The target was a PadR family transcriptional regulator from Micromonosporaceae.

Target sequence: MDTTQLLKGVLDLACLAALRDEDGYGYDILRRLRMSGLTEVGDASVYGTLRRLFNAGLLTTYVVPSDEGPHRKYYALNTAGRAELQRSGKIWHGFASTMDDLLRERETA

Starting nanobody, numbered sequentially along the chain: EVQLVESGGGLVQPGGSLRLSCAASGFTFSDGGMSWVRQAPGKGLEWVSYIFRSGRRANYADSVKGRFTISRDNSKNTLYLQMNSLRAEDTASYYCARYNTDIGLPDVWGQGTLVTVSS

Predicted complex (target, then binder):
Amino acid sequence: MDTTQLLKGVLDLACLAALRDEDGYGYDILRRLRMSGLTEVGDASVYGTLRRLFNAGLLTTYVVPSDEGPHRKYYALNTAGRAELQRSGKIWHGFASTMDDLLRERETA
Amino acid sequence: EVQLVESGGGLVQPGGSLRLSCAASGFTFSDGGMSWVRQAPGKGLEWVSYIFRSGRRANYADSVKGRFTISRDNSKNTLYLQMNSLRAEDTASYYCARYNTDIGLPDVWGQGTLVTVSS
């Protein structure tokens, strides 16, 4: 099992989390995920995930005023997306705690 | 009720500085981006600056880059515009506006505050 296979189960949650504190366009979200340590995440996976989350009604998109460069489509969590982040975050914390307990070496003292 | 109230405008000489403030109430200030927009006498609206909801990222019109700084304090529900190296061309009524990301336009405006740059 490699990091790519682990990511398949959590990439929706990871993308929602990357939007928690700041909106972003696709490259922003890819960069945030890689800087958090998910260095094997690819462009196509992130863009596909953002499209899926948008189609599920969890994101909005918009263009901001700018005099610079190409106009970029920004993603933001809507109310449903914030609720889903909270819900899925709780599920993940419970799962991760269980896995940490299973993987912990017992004390021998 | 949703309200935006600007203050800090006035008369200033060319090369001078002013700091505008915008007090927000009646909505969750930290949920969205904010803008400054200005209108010179007898002219149309001109976008000045936009700040993202975190305050860490901002965009500026080319006409004000390097001279103006937008900022926000989400704990005080307040938006700011620091204006330095003011020019006669900056004379305008300055409005803060809540940016509606669903339509890509401002949807709530303040009453404006007048800035006059003159000798």

All structures and binding effects are computed estimates that only experiments could confirm.

Round 1 assessed the F52L/Y99V variant, whose predicted binding was far weaker than that of the starting design. Binder F52, in CDR2, had rested against target V64 and Y74, while Y99, in CDR3, had touched target P65 and hydrogen-bonded to the V63 backbone. The variant could not be placed reliably, but the smaller aliphatic side chains may have left these surfaces poorly covered.

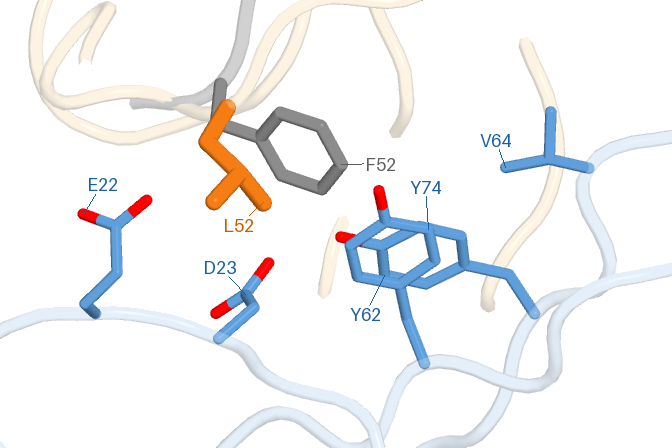
F52L beside target Y62, V64 and Y74, with the old side chain gray, the new one orange and target residues blue. Throughout, dashed lines are the polar contacts of just the one model drawn; the discussion ignores those that don't recur across predictions.

In round 2, the binder bearing F52K/R53Y/R57F was predicted to stick far worse than the working design, still the starting sequence. In CDR2, R53 had formed a salt bridge with target D23 and hydrogen bonds to the L19 and R20 backbone, and R57 a salt bridge with target D28. No dependable complex emerged. Removing both bridges while placing a charge against target V64 and Y74 was plausibly costly.

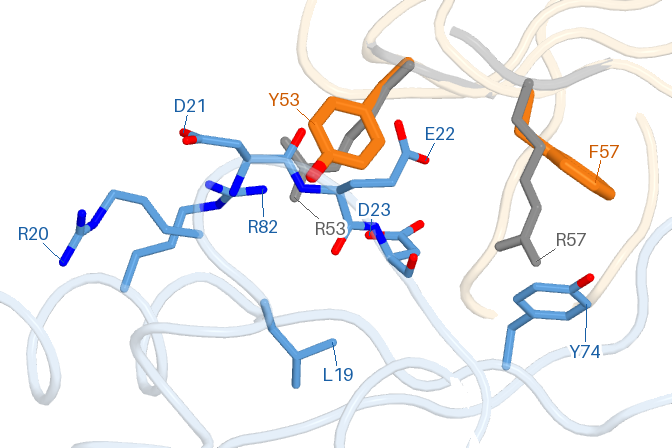
R53Y and R57F laid onto the earlier pose, near target E22, D23, Y74 and R82.

In round 3, Y50I/R53M/G104R probably left the binder holding the target far less tightly, with no settled pose. Isoleucine removed the CDR2 ring that had lain against target V64 and P65, and methionine could not reproduce the polar bonds of R53. Binder G104, in CDR3, had made no lasting contact, so the effect of arginine there was unclear.

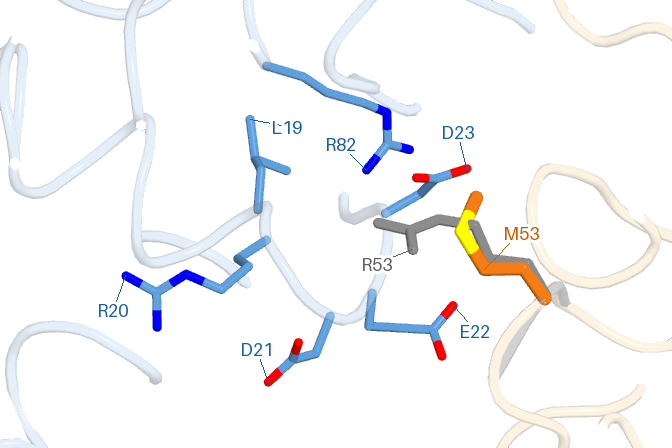
R53M laid onto the earlier pose, near target L19, R20, E22 and D23.

Bearing R57Q/N59F/T101G, the round 4 binder was predicted to bind far less strongly. The mutations removed the charge paired with target D28, the CDR2 amide that hydrogen-bonded to the target P65 backbone, and the CDR3 side chain touching target Y62. Without a trustworthy pose, these losses could not be weighed separately.

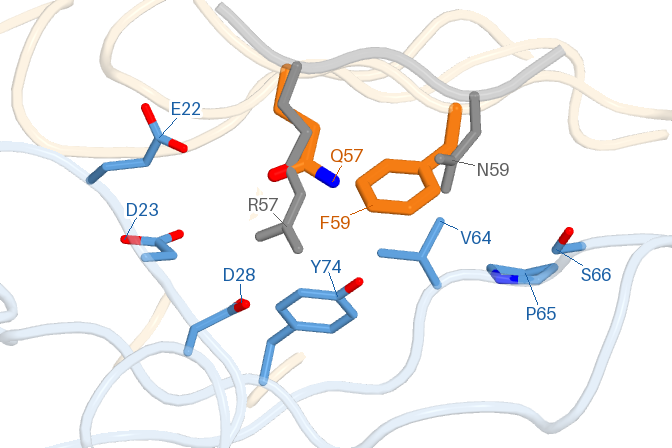
R57Q and N59F near target D28, V64 and P65.

Round 5 assessed R53E/R57L, and its computed binding was far weaker than that of the working design. Both arginines had paired with target aspartates. Although the variant's placement was uncertain, glutamate at binder position 53 would be expected to repel target E22 and D23, and leucine at 57 offered target D28 no partner.

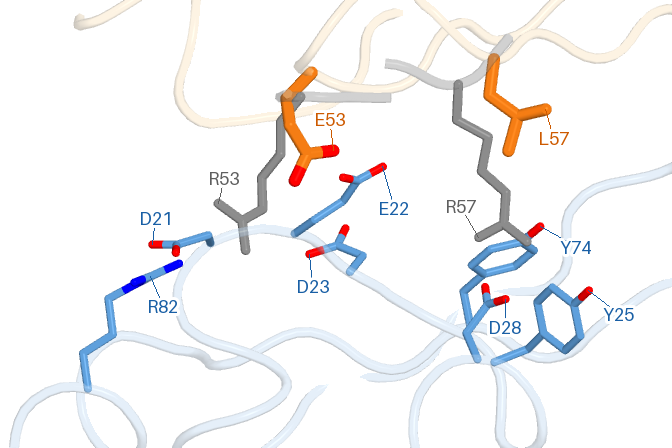
R53E and R57L near target E22, D23 and D28.

The round 6 binder, bearing Y50M/S54R/D102S, was predicted to stick far worse and yielded no reliable complex. Binder Y50 lost its ring, and S54, which had hydrogen-bonded to target E22 from CDR2, became much longer. D102 in CDR3 had only grazed target T60, making the CDR2 mutations the likelier causes.

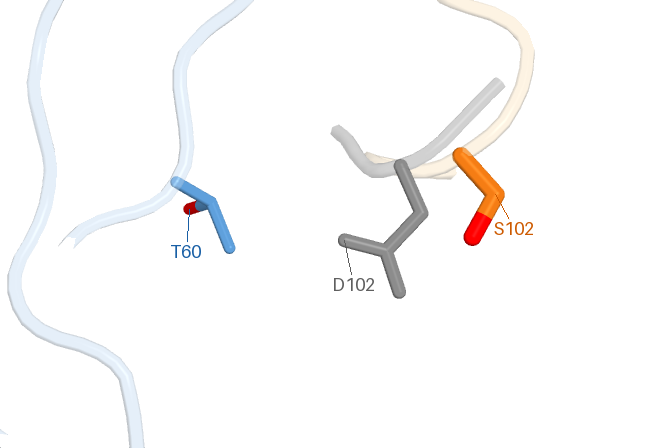
D102S laid onto the earlier pose, beside target T60.

In round 7, D31W/Y99M probably left the binder holding the target more tightly, and the variant became the working design. In CDR1, D31 had scarcely reached target R82, whereas tryptophan lay against it, as suits a broad ring beside an arginine. M99 gave up the tyrosine's contacts with target V63 and P65 and settled against Y62. Binder Y50 traded target P65 for packing and a hydrogen bond with Y62, F52 gained target E22, and T101 left Y62. The benefit could not be assigned to either mutation alone.

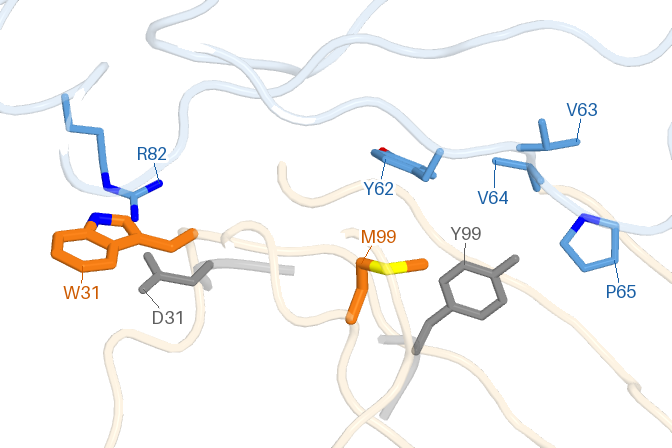
Y99M and D31W with target Y62, V63, P65 and R82.

Bearing F52L/S54F/R57H, the round 8 binder was predicted to bind far less strongly than the new working design, and its pose was unresolved. Leucine again replaced the ring against target V64 and Y74. Phenylalanine removed the hydroxyl bonded to target E22, and histidine, shorter than arginine and mostly neutral, was a poor prospect for bridging to target D28.

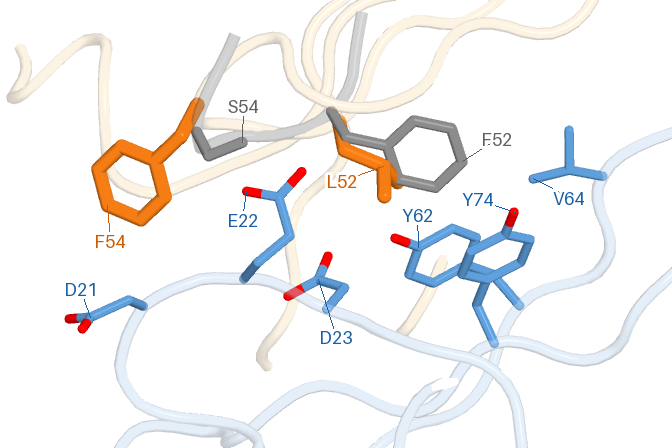
F52L and S54F near target E22, V64 and Y74.

Round 9 assessed F52W/N59A/T101V, whose predicted binding was stronger than that of the working design, and these mutations were carried forward. W52 kept the contacts with target E22, V64 and Y74, extended to D23, and hydrogen-bonded to Y62, which tryptophan's ring NH permits and phenylalanine cannot. Binder Y50 lost its own hydrogen bond to that tyrosine, and S54 its packing on target E22. A59 only brushed target V64, where asparagine had packed, while V101 kept a backbone hydrogen bond to target T60 but lost contact with A76. Tryptophan seemed the likeliest contributor, although it was not tested alone.

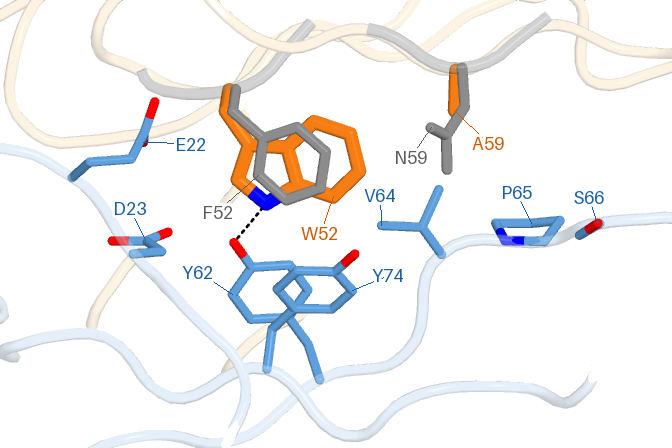
F52W and N59A with target E22, D23, Y62, V64 and Y74.

In round 10, the binder bearing R53L/M99V/D102N was predicted to stick far worse than the working design. L53 lay against target D21, E22 and D23 and made a backbone hydrogen bond to E22, but lost the D23 salt bridge and the bonds to L19 and R20. V99 no longer reached target Y62. N102 preserved the aspartate's hydrogen bonds to target T79, which pointed to the other two mutations despite a regained bond between binder Y50 and target Y62.

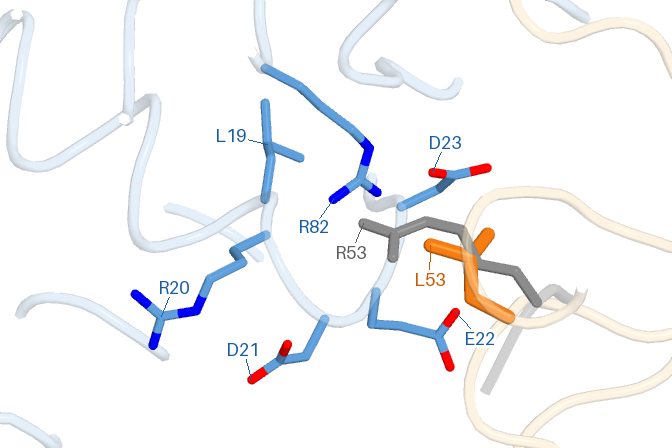
R53L with target L19, R20, D21, E22 and D23.

In round 11, Y50R/R53Y/G104R probably left the binder holding the target far less tightly. No credible pose was obtained. Arginine replaced a ring that had rested on target Y62 and V64, and tyrosine removed the pairing with target D23. Binder G104 now lay just within reach of target T60, T61 and Y62, where a long side chain may have been crowded.

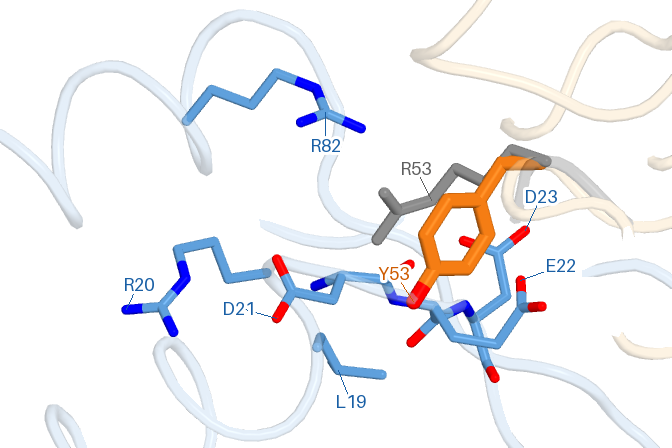
R53Y laid onto the earlier pose, near target D21, E22, D23 and R82.

Bearing Y50F/G104P, the round 12 binder was predicted to bind less strongly. F50 preserved the packing against target Y62 and V64. P104 came to rest on target Y62, while binder M99 lost its contact there. Proline may have displaced the methionine or constrained CDR3, although neither mutation was isolated.

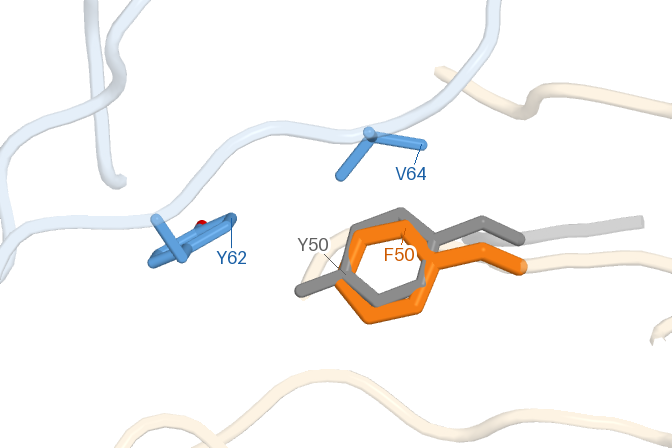
Y50F beside target Y62 and V64.

Round 13 assessed Y50R/R53N/S54H, and its computed binding was far weaker than that of the working design. The variant had no well-defined placement. It again lacked the ring against target Y62 and V64, asparagine may have been too short to engage target D23, and histidine added bulk where serine had bonded to target E22.

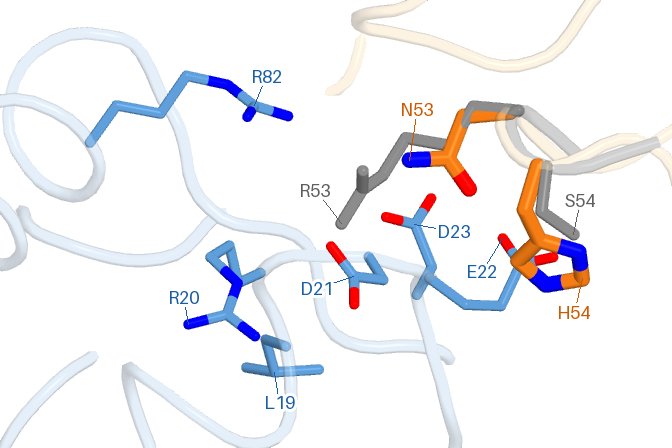
R53N and S54H laid onto the earlier pose, near target D21, E22 and D23.

The round 14 binder, bearing S54K/R57W, was predicted to stick far worse and could not be positioned with confidence. Lysine might have complemented target E22, and tryptophan removed a positive charge near target R31 and R32. Any such gains were apparently outweighed by losing the compact serine, the salt bridge to target D28, or both.

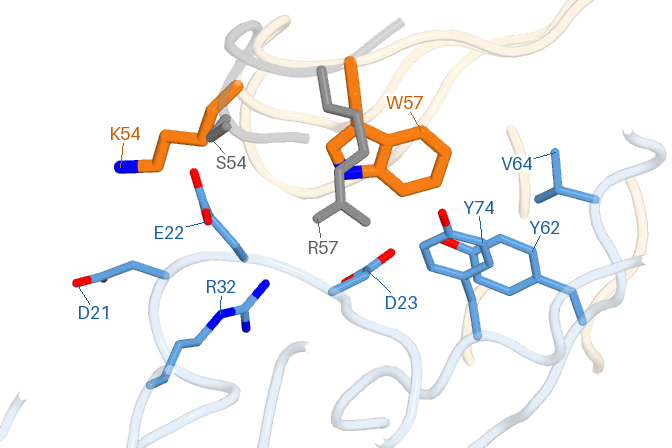
R57W and S54K near target E22, D23, R32 and Y74.

In round 15, Y50V/R57F/G104N probably left the binder holding the target far less tightly, again without a reliable pose. Valine offered target Y62 and V64 less surface than tyrosine, phenylalanine could not pair with target D28, and asparagine added a side chain close to target T60, T61 and Y62.

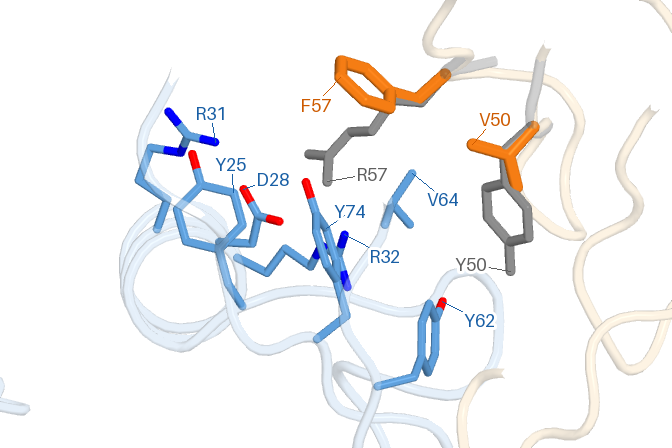
R57F and Y50V laid onto the earlier pose, near target D28, Y62 and V64.

Bearing W52F/S54R/M99Y, the round 16 binder was predicted to bind far less strongly. F52 touched target Y62 and Y74 but lacked the tryptophan's hydrogen bond and its contacts with E22, D23 and V64. Y99 left target Y62 and only skimmed P65. R54 exchanged the serine's hydrogen bonds to target E22 for a salt bridge and hydrogen bond to D21. Binder R57 also gained a bridge to target E22, and Y50 a bond to Y62, but these additions evidently did not compensate.

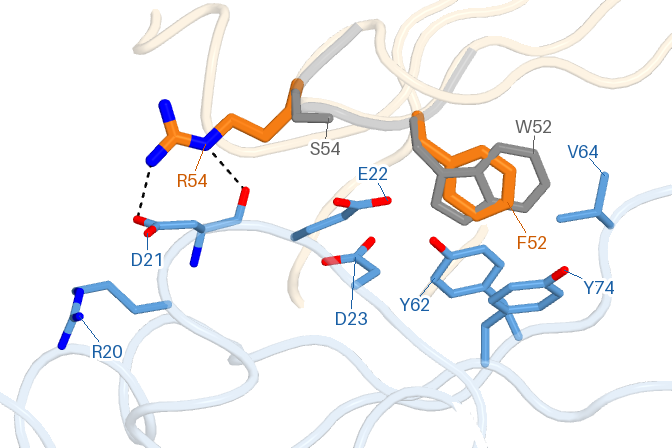
W52F and S54R with target D21, E22, Y62 and Y74.

Round 17 assessed Y50F/R53Q/P106L, whose predicted binding was stronger than that of the working design, and the mutations were retained. Q53 gave up the salt bridge and the bonds to target L19 and R20, but hydrogen-bonded to both the side chain and backbone of D23 and stayed against E22. Its neutral amide also removed a likely repulsion from target R82. F50 kept its packing on target Y62 and V64, suggesting that proline had been the liability in round 12. Neither proline nor leucine at CDR3 position 106 made lasting target contact. Binder V101 gained packing on target A76 and N78, and R57 was no longer close to target R31 and R32. The individual contributions remained unresolved.

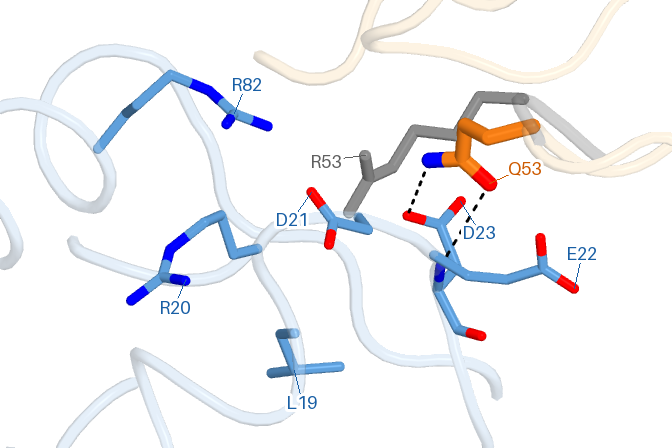
R53Q with target E22, D23 and R82.

This variant was the best overall and was predicted to bind far better than the starting nanobody, with a confidently modelled interface. It carried D31W/Y50F/F52W/R53Q/N59A/Y99M/T101V/P106L.

Final sequence: EVQLVESGGGLVQPGGSLRLSCAASGFTFSWGGMSWVRQAPGKGLEWVSFIWQSGRRAAYADSVKGRFTISRDNSKNTLYLQMNSLRAEDTASYYCARMNVDIGLLDVWGQGTLVTVSS

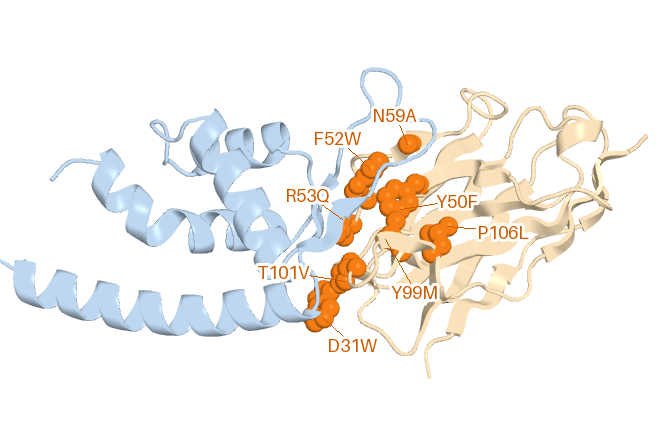
The whole final complex, with the target pale blue, the binder pale orange and side chains differing from the start as orange spheres.

The predictions favored aromatic and nonpolar coverage of target Y62, V64 and Y74, supplied by a ring at binder position 50, tryptophan at 52 and methionine at 99. Along the target's acidic stretch, they favored a long hydrogen-bonding residue at 53 for D23, with glutamine sufficing, a small serine at 54 for E22, and arginine at 57 for D28. At the margins, binder W31 covered target R82, V101 met target T60, A76 and N78, and D102 hydrogen-bonded to target T79. In the framework, W47 lay against target V64 and P65, and K65 paired with target E68.

The predictions disfavored non-aromatic residues at binder positions 50 and 52, hydrophobic or acidic residues or the shorter asparagine at 53, bulk at 54, valine at 99, and replacement of R57 or G104. Because every round combined mutations, these preferences were inferred from recurring patterns rather than established for single residues.